Q: The target is a RelE/ParE family toxin from a type II toxin-antitoxin system of Dyadobacter: MARINWSEEARQDLDTIFLRLNSESLSYSKKWINDVFSKIELLEKFPNMGRTVPETRLTSIREILVGKYRVIYNVAKNNVIEIMAIRHSLRPLSEF

The starting binder is a nanobody of 121 residues: EVQLLESGGGLVQPGGSLRLSCAASGFTFSSYEMSWVRQAPGKGPEWVSGIFPPGFLKYYADSVKGRFTISRDNSKNTLYLQMNSLRAEDTAVYYCAKIPNDSTENDIDYRGQGTLVTVSS

Structure prediction before any mutation:
Amino acid sequence: MARINWSEEARQDLDTIFLRLNSESLSYSKKWINDVFSKIELLEKFPNMGRTVPETRLTSIREILVGKYRVIYNVAKNNVIEIMAIRHSLRPLSEF
Amino acid sequence: EVQLLESGGGLVQPGGSLRLSCAASGFTFSSYEMSWVRQAPGKGPEWVSGIFPPGFLKYYADSVKGRFTISRDNSKNTLYLQMNSLRAEDTAVYYCAKIPNDSTENDIDYRGQGTLVTVSS
Repeated sequence: MARINWSEEARQDLDTIFLRLNSESLSYSKKWINDVFSKIELLEKFPNMGRTVPETRLTSIREILVGKYRVIYNVAKNNVIEIMAIRHSLRPLSEF
Repeated sequence: EVQLLESGGGLVQPGGSLRLSCAASGFTFSSYEMSWVRQAPGKGPEWVSGIFPPGFLKYYADSVKGRFTISRDNSKNTLYLQMNSLRAEDTAVYYCAKIPNDSTENDIDYRGQGTLVTVSS
């Protein structure tokens, strides 16, 4: 199984998104965060389950959707998955 | 079987600091959201703070934001609460609490016996 590594940017993204959702609904924010962690767990078994991110033109950089958010990750060497960023699905990746 | 043992409470003056600890056993600590809940004399329980299994995602009640810091050490099965700038209204019995997996509320599976924090001049 692959090892999950969260980048500092991705940790900050998760924190920012969770706190915003939580300010509006505890129930929804916890459901969303549970769904994030559940899908990240699937990546440990299926590293390539996400789709490639066309903007990067790199096959190792992939994304999965959780609600309205794209979780951007890299399938790195040595069986490591790097969670790189979390972006709203309607926002461009120009700063990625 | 699940056991949660709080410690670190005591008497402190306003503006002071305390660090609470909670030793956990009887379950896979690193797999569960944990929280601190407090109960002031004559009041109902009040949720204080929560922390998710990875340890970097945390959140707080408005009454303690900026003053309290929750943390966990999964290698030692221990939950912490650093309390700074304490006020008289923080006087309460503080409980360490285990949250059920996939809970969408701050429901509590188990809690410990609590540790008393008294803030008084």

How does it sit on the target?

A: Its loops lie mainly against helices. In CDR2, F52, P54, F56, L57 and Y59 cover a largely hydrophobic patch that includes the target's W6, L14, F18, I33 and F37. E33 in CDR1 forms a salt bridge with target K30, while CDR3 meets target S27, K30, K31 and N34. Numbering is sequential along each chain. All structures and effects here are computed predictions, and real binding may differ.

Q: Does F to M at position 56 weaken the interaction?

A: Yes, it is predicted to weaken it greatly. The binder's F56 rests against target W6, R11 and L14, and with methionine no reliable binding arrangement emerges. A flexible chain probably cannot replace the ring's broad, flat face.

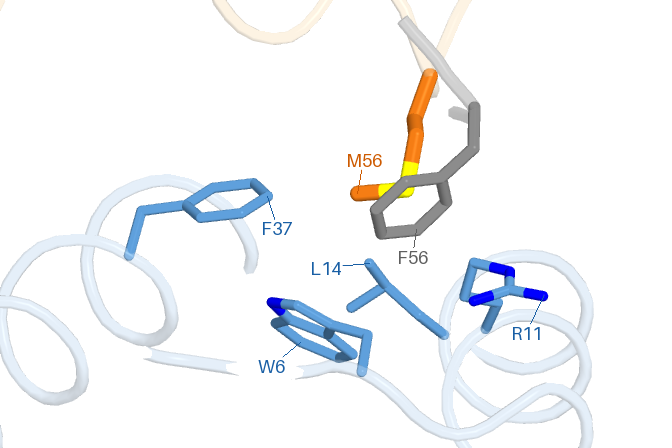
F to M at position 56, with the old side chain in gray, the new in orange, and target W6, R11, L14 and F37 in blue. Each close-up shows one of several predicted models, with close polar atoms joined by dashes; some don't hold up in repeat predictions, and the text doesn't count them.

Q: With L to F at position 57 and T to G at position 104, would the binder hold on more firmly?

A: No, far less firmly, in the prediction. L57 nestles among target L14, D15, F18 and I33, while T104 in CDR3 lies against target S27 and K31. The variant cannot be placed with confidence. The ring may crowd its site, or glycine may loosen CDR3, but the two effects cannot be separated here.

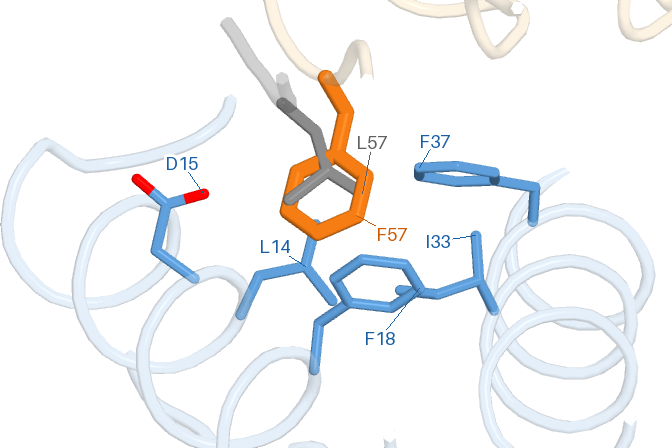
L to F at position 57, among target L14, D15, F18, I33 and F37.

Q: If T to N at position 104 goes in, is the complex more or less stable?

A: About equally stable, as modelled. Asparagine touches target S27 and K31 just as threonine does, so a polar side chain of similar size seems to serve. The starting design remains the reference, the best so far and the basis for the next substitution.

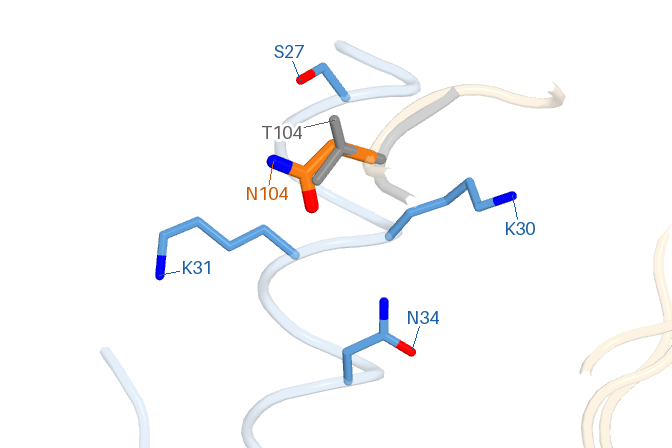
T to N at position 104, beside target S27, K30, K31 and N34.

Q: Is F to W at position 56, together with T to S at position 104, harmful or helpful?

A: Very harmful, the prediction suggests. In the reference, F56 meets target W6, R11 and L14, and T104 meets target S27 and K31, but this design finds no convincing fit. One substitution enlarges a ring and the other removes a methyl group, and either could be responsible.

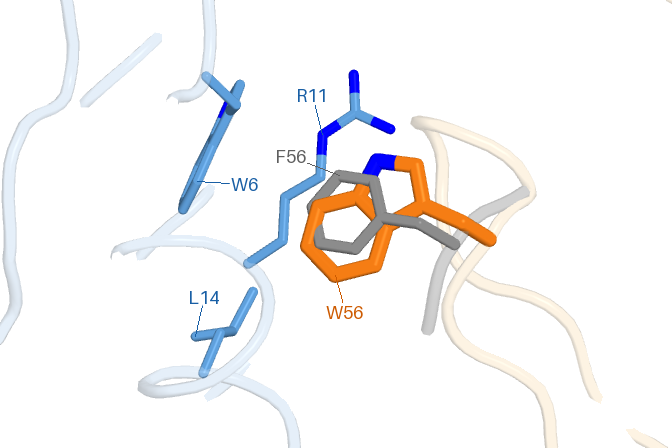
F to W at position 56, near target W6, R11 and L14.

Q: Do E to D at position 33 and Y to L at position 59 weaken the interaction?

A: Yes, the computed interaction is much weaker. The binder's E33 pairs with target K30 and its Y59 leans on target F18, whereas the variant has no dependable placement. The shorter aspartate may fall short of the lysine, and leucine may be a poor replacement for an aromatic contact.

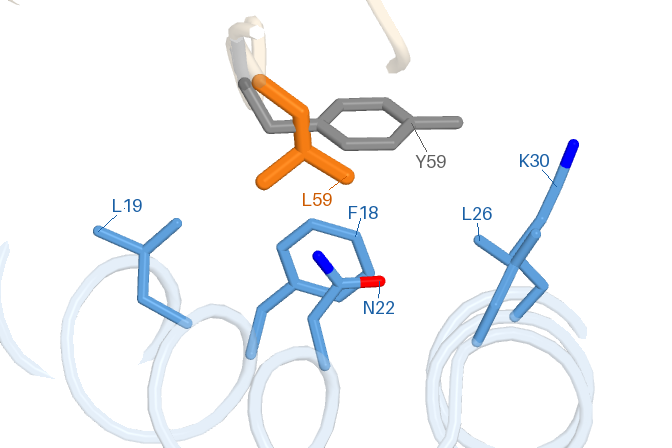
Y to L at position 59, overlaid on the earlier design's pose, with target F18, L19, N22, L26 and K30.

Q: Would the binder hold on more firmly with F to W at position 56 alone?

A: Yes, it is expected to hold more firmly, and this becomes the reference. W56 keeps the contacts with target W6, R11 and L14, and its larger ring probably covers them more fully. The binder's Y59 also gains contact with target N22, and its N106 with target L26. This points to serine at position 104, alone or in combination, as the trouble in the earlier pair.

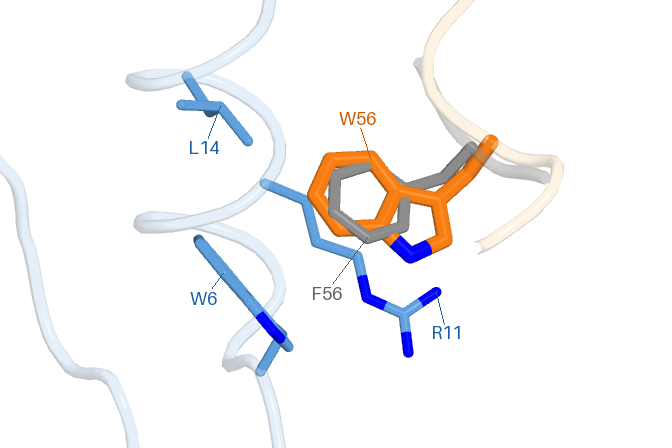
F to W at position 56, with target W6, R11 and L14.

Q: With N to R at position 101 and E to D at position 105, is the complex more or less stable?

A: More stable, by prediction, and both substitutions are carried forward. In CDR3, N101 has no lasting contact, but R101 forms a salt bridge with target E41. E105 only grazes target L26, S27 and K30 in the reference, whereas D105 makes a backbone hydrogen bond to that lysine. The binder's D102 gains another to target N34. The new charge pair is a plausible cause, though a better seated loop could matter too.

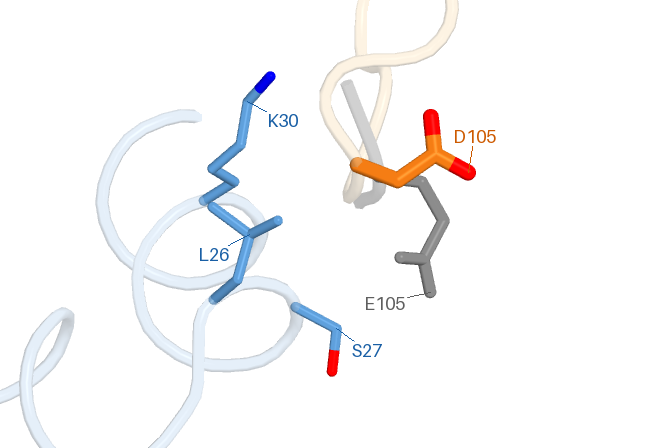
E to D at position 105, beside target L26, S27 and K30.

Q: Is P to V at position 54, with D to G at position 102, harmful or helpful?

A: Helpful, as modelled, and this design is the new reference. V54 touches target F37 as proline does, and G102 keeps the backbone hydrogen bond to target N34, which needs no side chain. The binder's T104 loses touch with target S27. These contacts do not explain the gain.

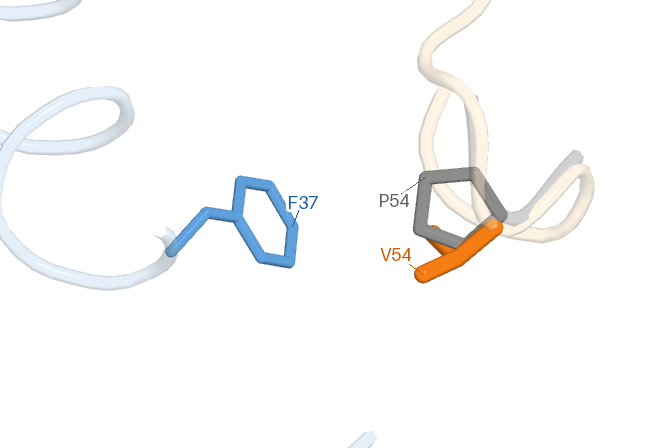
P to V at position 54, next to target F37.

Q: Do G to S at position 102 and T to G at position 104 weaken the interaction?

A: Yes, the predicted loss is large. In the reference, G102 bonds to target N34 and T104 rests on target K31, but with both replaced the binder has no clear position. Losing the threonine side chain may remove support for the loop, although the serine could also contribute.

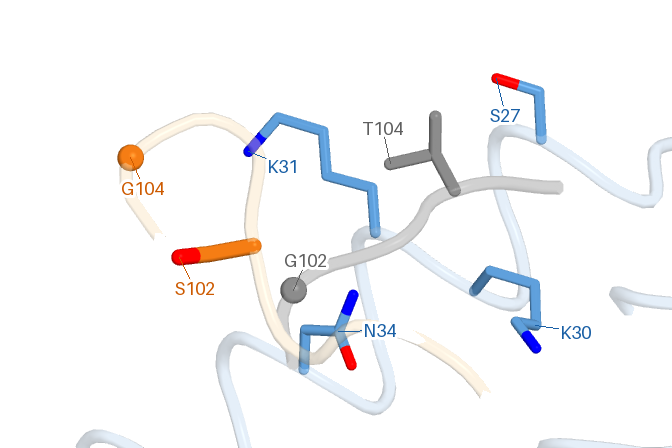
G to S at position 102 and T to G at position 104, overlaid on the earlier design's pose, with target S27, K30, K31 and N34.

Q: Would F to K at position 52 and L to M at position 57 give a firmer hold?

A: No, the expected hold is far weaker. F52 and L57 both press on target F18 and I33, with L57 also reaching L14 and D15, and the variant yields no trustworthy complex. Burying a charged lysine in this oily patch is probably costly, but methionine's share is unknown.

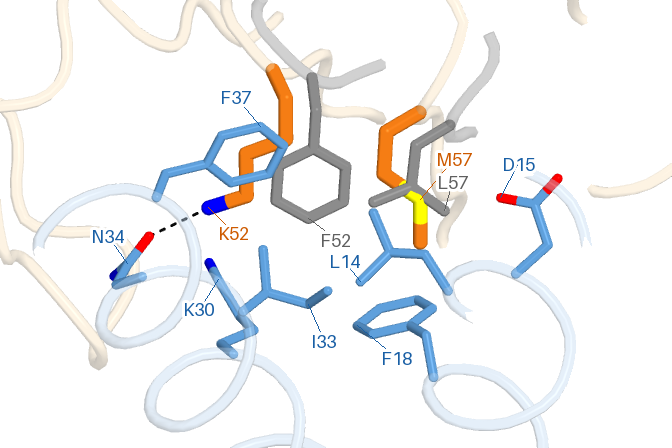
F to K at position 52 and L to M at position 57, with target residues including L14, F18, I33 and F37.

Q: If G to E at position 102 and S to P at position 103 go in, is the complex more or less stable?

A: Much less stable, as computed. G102 and S103 both hydrogen-bond to target N34 through their backbones, and after the change the binder's placement is uncertain. Proline restricts the backbone and lacks an amide hydrogen, while glutamate adds bulk and charge, so either might distort this stretch.

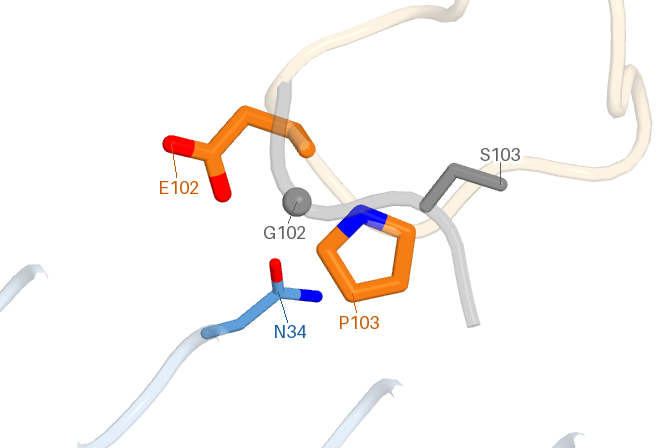
G to E at position 102 and S to P at position 103, overlaid on the earlier design's pose, with target N34.

Q: Is T to G at position 104 harmful or helpful by itself?

A: Very harmful, according to the prediction. Threonine lies against target K31, whereas glycine only brushes target L26, S27 and K30. Elsewhere, the binder's L57 loses target L14, its N106 loses target L26, and its Y59 shifts from target N22 to L26. A side chain here seems to help seat the wider interface, which may also explain the two earlier designs containing G104.

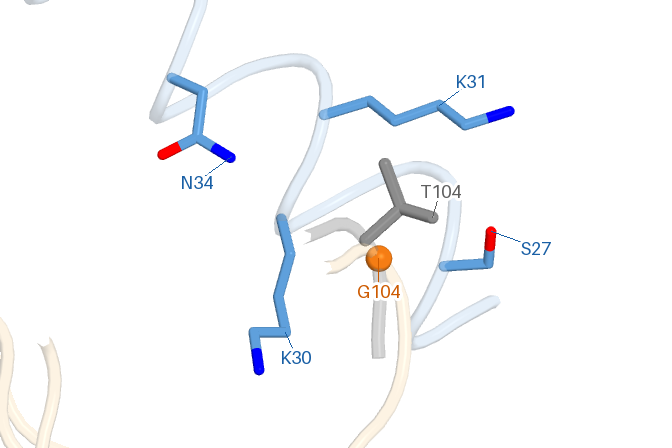
T to G at position 104, near target S27, K30, K31 and N34.

Q: Does L to R at position 57 weaken the interaction?

A: Yes, the modelled interaction weakens sharply. Leucine sits among target L14, D15, F18 and I33, and with arginine no credible fit appears. Although target D15 offers an opposite charge, the site is mostly hydrophobic and probably cannot house a long, charged side chain.

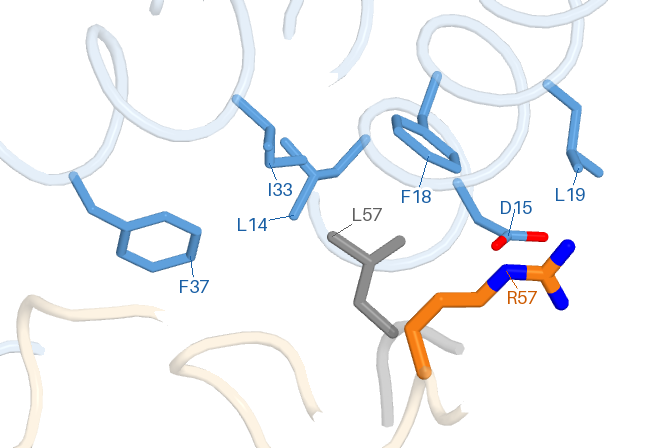
L to R at position 57, among target L14, D15, F18, L19, I33 and F37.

Q: With N to G at position 106, would the binder hold on more firmly?

A: No, it is predicted to hold far less firmly. N106 touches target L26 and hydrogen-bonds to target K30, while glycine hardly reaches that lysine. The binder's S103 and D105 also lose their backbone bonds to the target. Its Y59 trades target N22 for L26 and its T104 picks up target K30, evidently without compensating. Asparagine appears to brace its neighbours in CDR3.

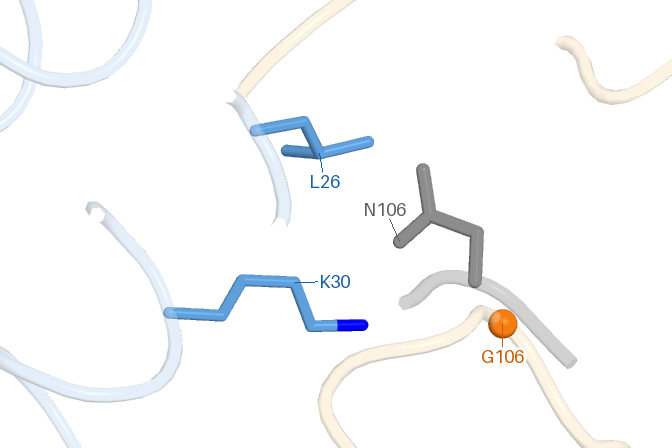
N to G at position 106, beside target L26 and K30.

Q: Does L to V at position 57 leave the complex more or less stable?

A: More stable, in the prediction, so this becomes the reference. Valine keeps leucine's contacts with target L14, D15, F18 and I33. The binder's F52 now reaches target F37, its W56 hydrogen-bonds to the backbone of target R11, and its T104 regains target S27. In exchange, binder Y59, G102 and N106 lose their links to target N22, N34 and L26, respectively. The smaller hydrophobic side chain may let CDR2 settle closer.

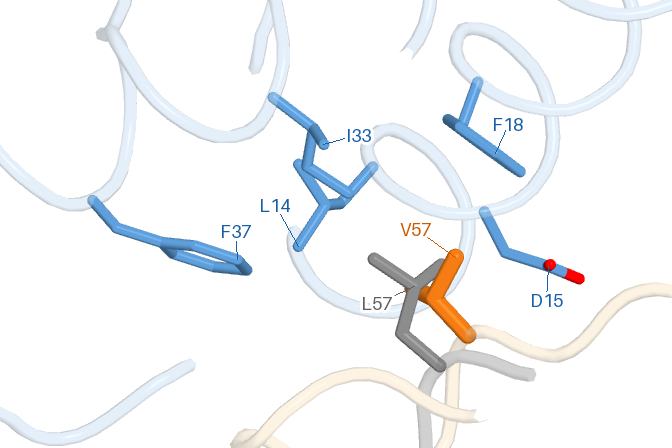
L to V at position 57, among target L14, D15, F18, I33 and F37.

Q: Is F to V at position 52, with V to L at position 57, harmful or helpful?

A: Very harmful, as computed. F52 covers target F18, I33 and F37, next to V57 on target L14, D15, F18 and I33, and the variant has no well-defined fit. The previous reference does fit with leucine and differs from this design only at position 52, so losing the aromatic ring is the likely main cause.

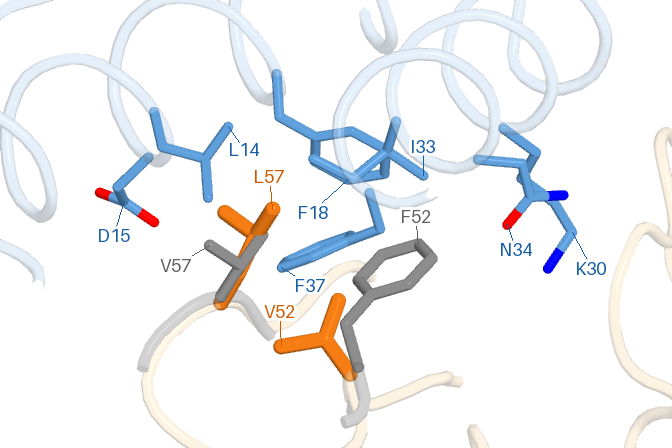
F to V at position 52 and V to L at position 57, with target residues including L14, F18, I33 and F37.

Q: Which design is best overall?

A: The one carrying V54, W56, V57, R101, G102 and D105. It is predicted to bind far better than the start, with a confidently modelled interface. Its sequence is: EVQLLESGGGLVQPGGSLRLSCAASGFTFSSYEMSWVRQAPGKGPEWVSGIFPVGWVKYYADSVKGRFTISRDNSKNTLYLQMNSLRAEDTAVYYCAKIPRGSTDNDIDYRGQGTLVTVSS

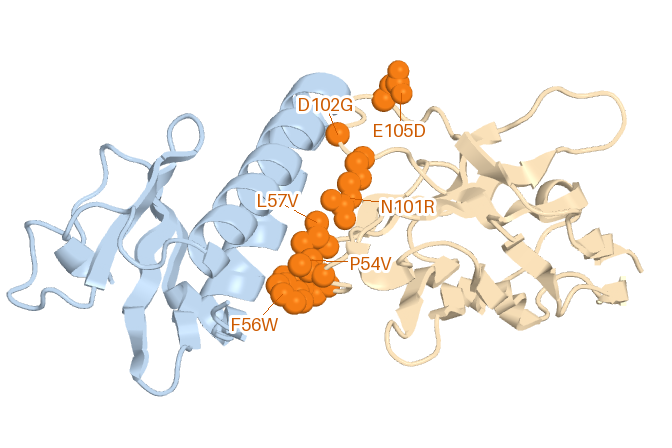
The whole final complex, with the target in pale blue, the binder in pale orange, and side chains that differ from the start as orange spheres.

Q: What does this target want from a binder?

A: The predictions favor a hydrophobic CDR2 with well-matched sizes. That means an aromatic ring at position 52 against target F18, I33 and F37, tryptophan at 56 against target W6, R11 and L14, and a compact valine at 57. The binder's P53 and V54 add cover on target F37, and its Y59 on target F18.

Around that patch they favor polar partners. Binder E33, D105 and N106 engage target K30, the backbone of S103 bonds to target N34, and R101 pairs with target E41, though only N106 among these is varied alone. Position 104 suits threonine, with asparagine about as good in the starting design.

They disfavor methionine at 56, arginine at 57, glycine at 104 or 106, and loss of the ring at 52. Serine at 104 also looks costly, at least alongside W56.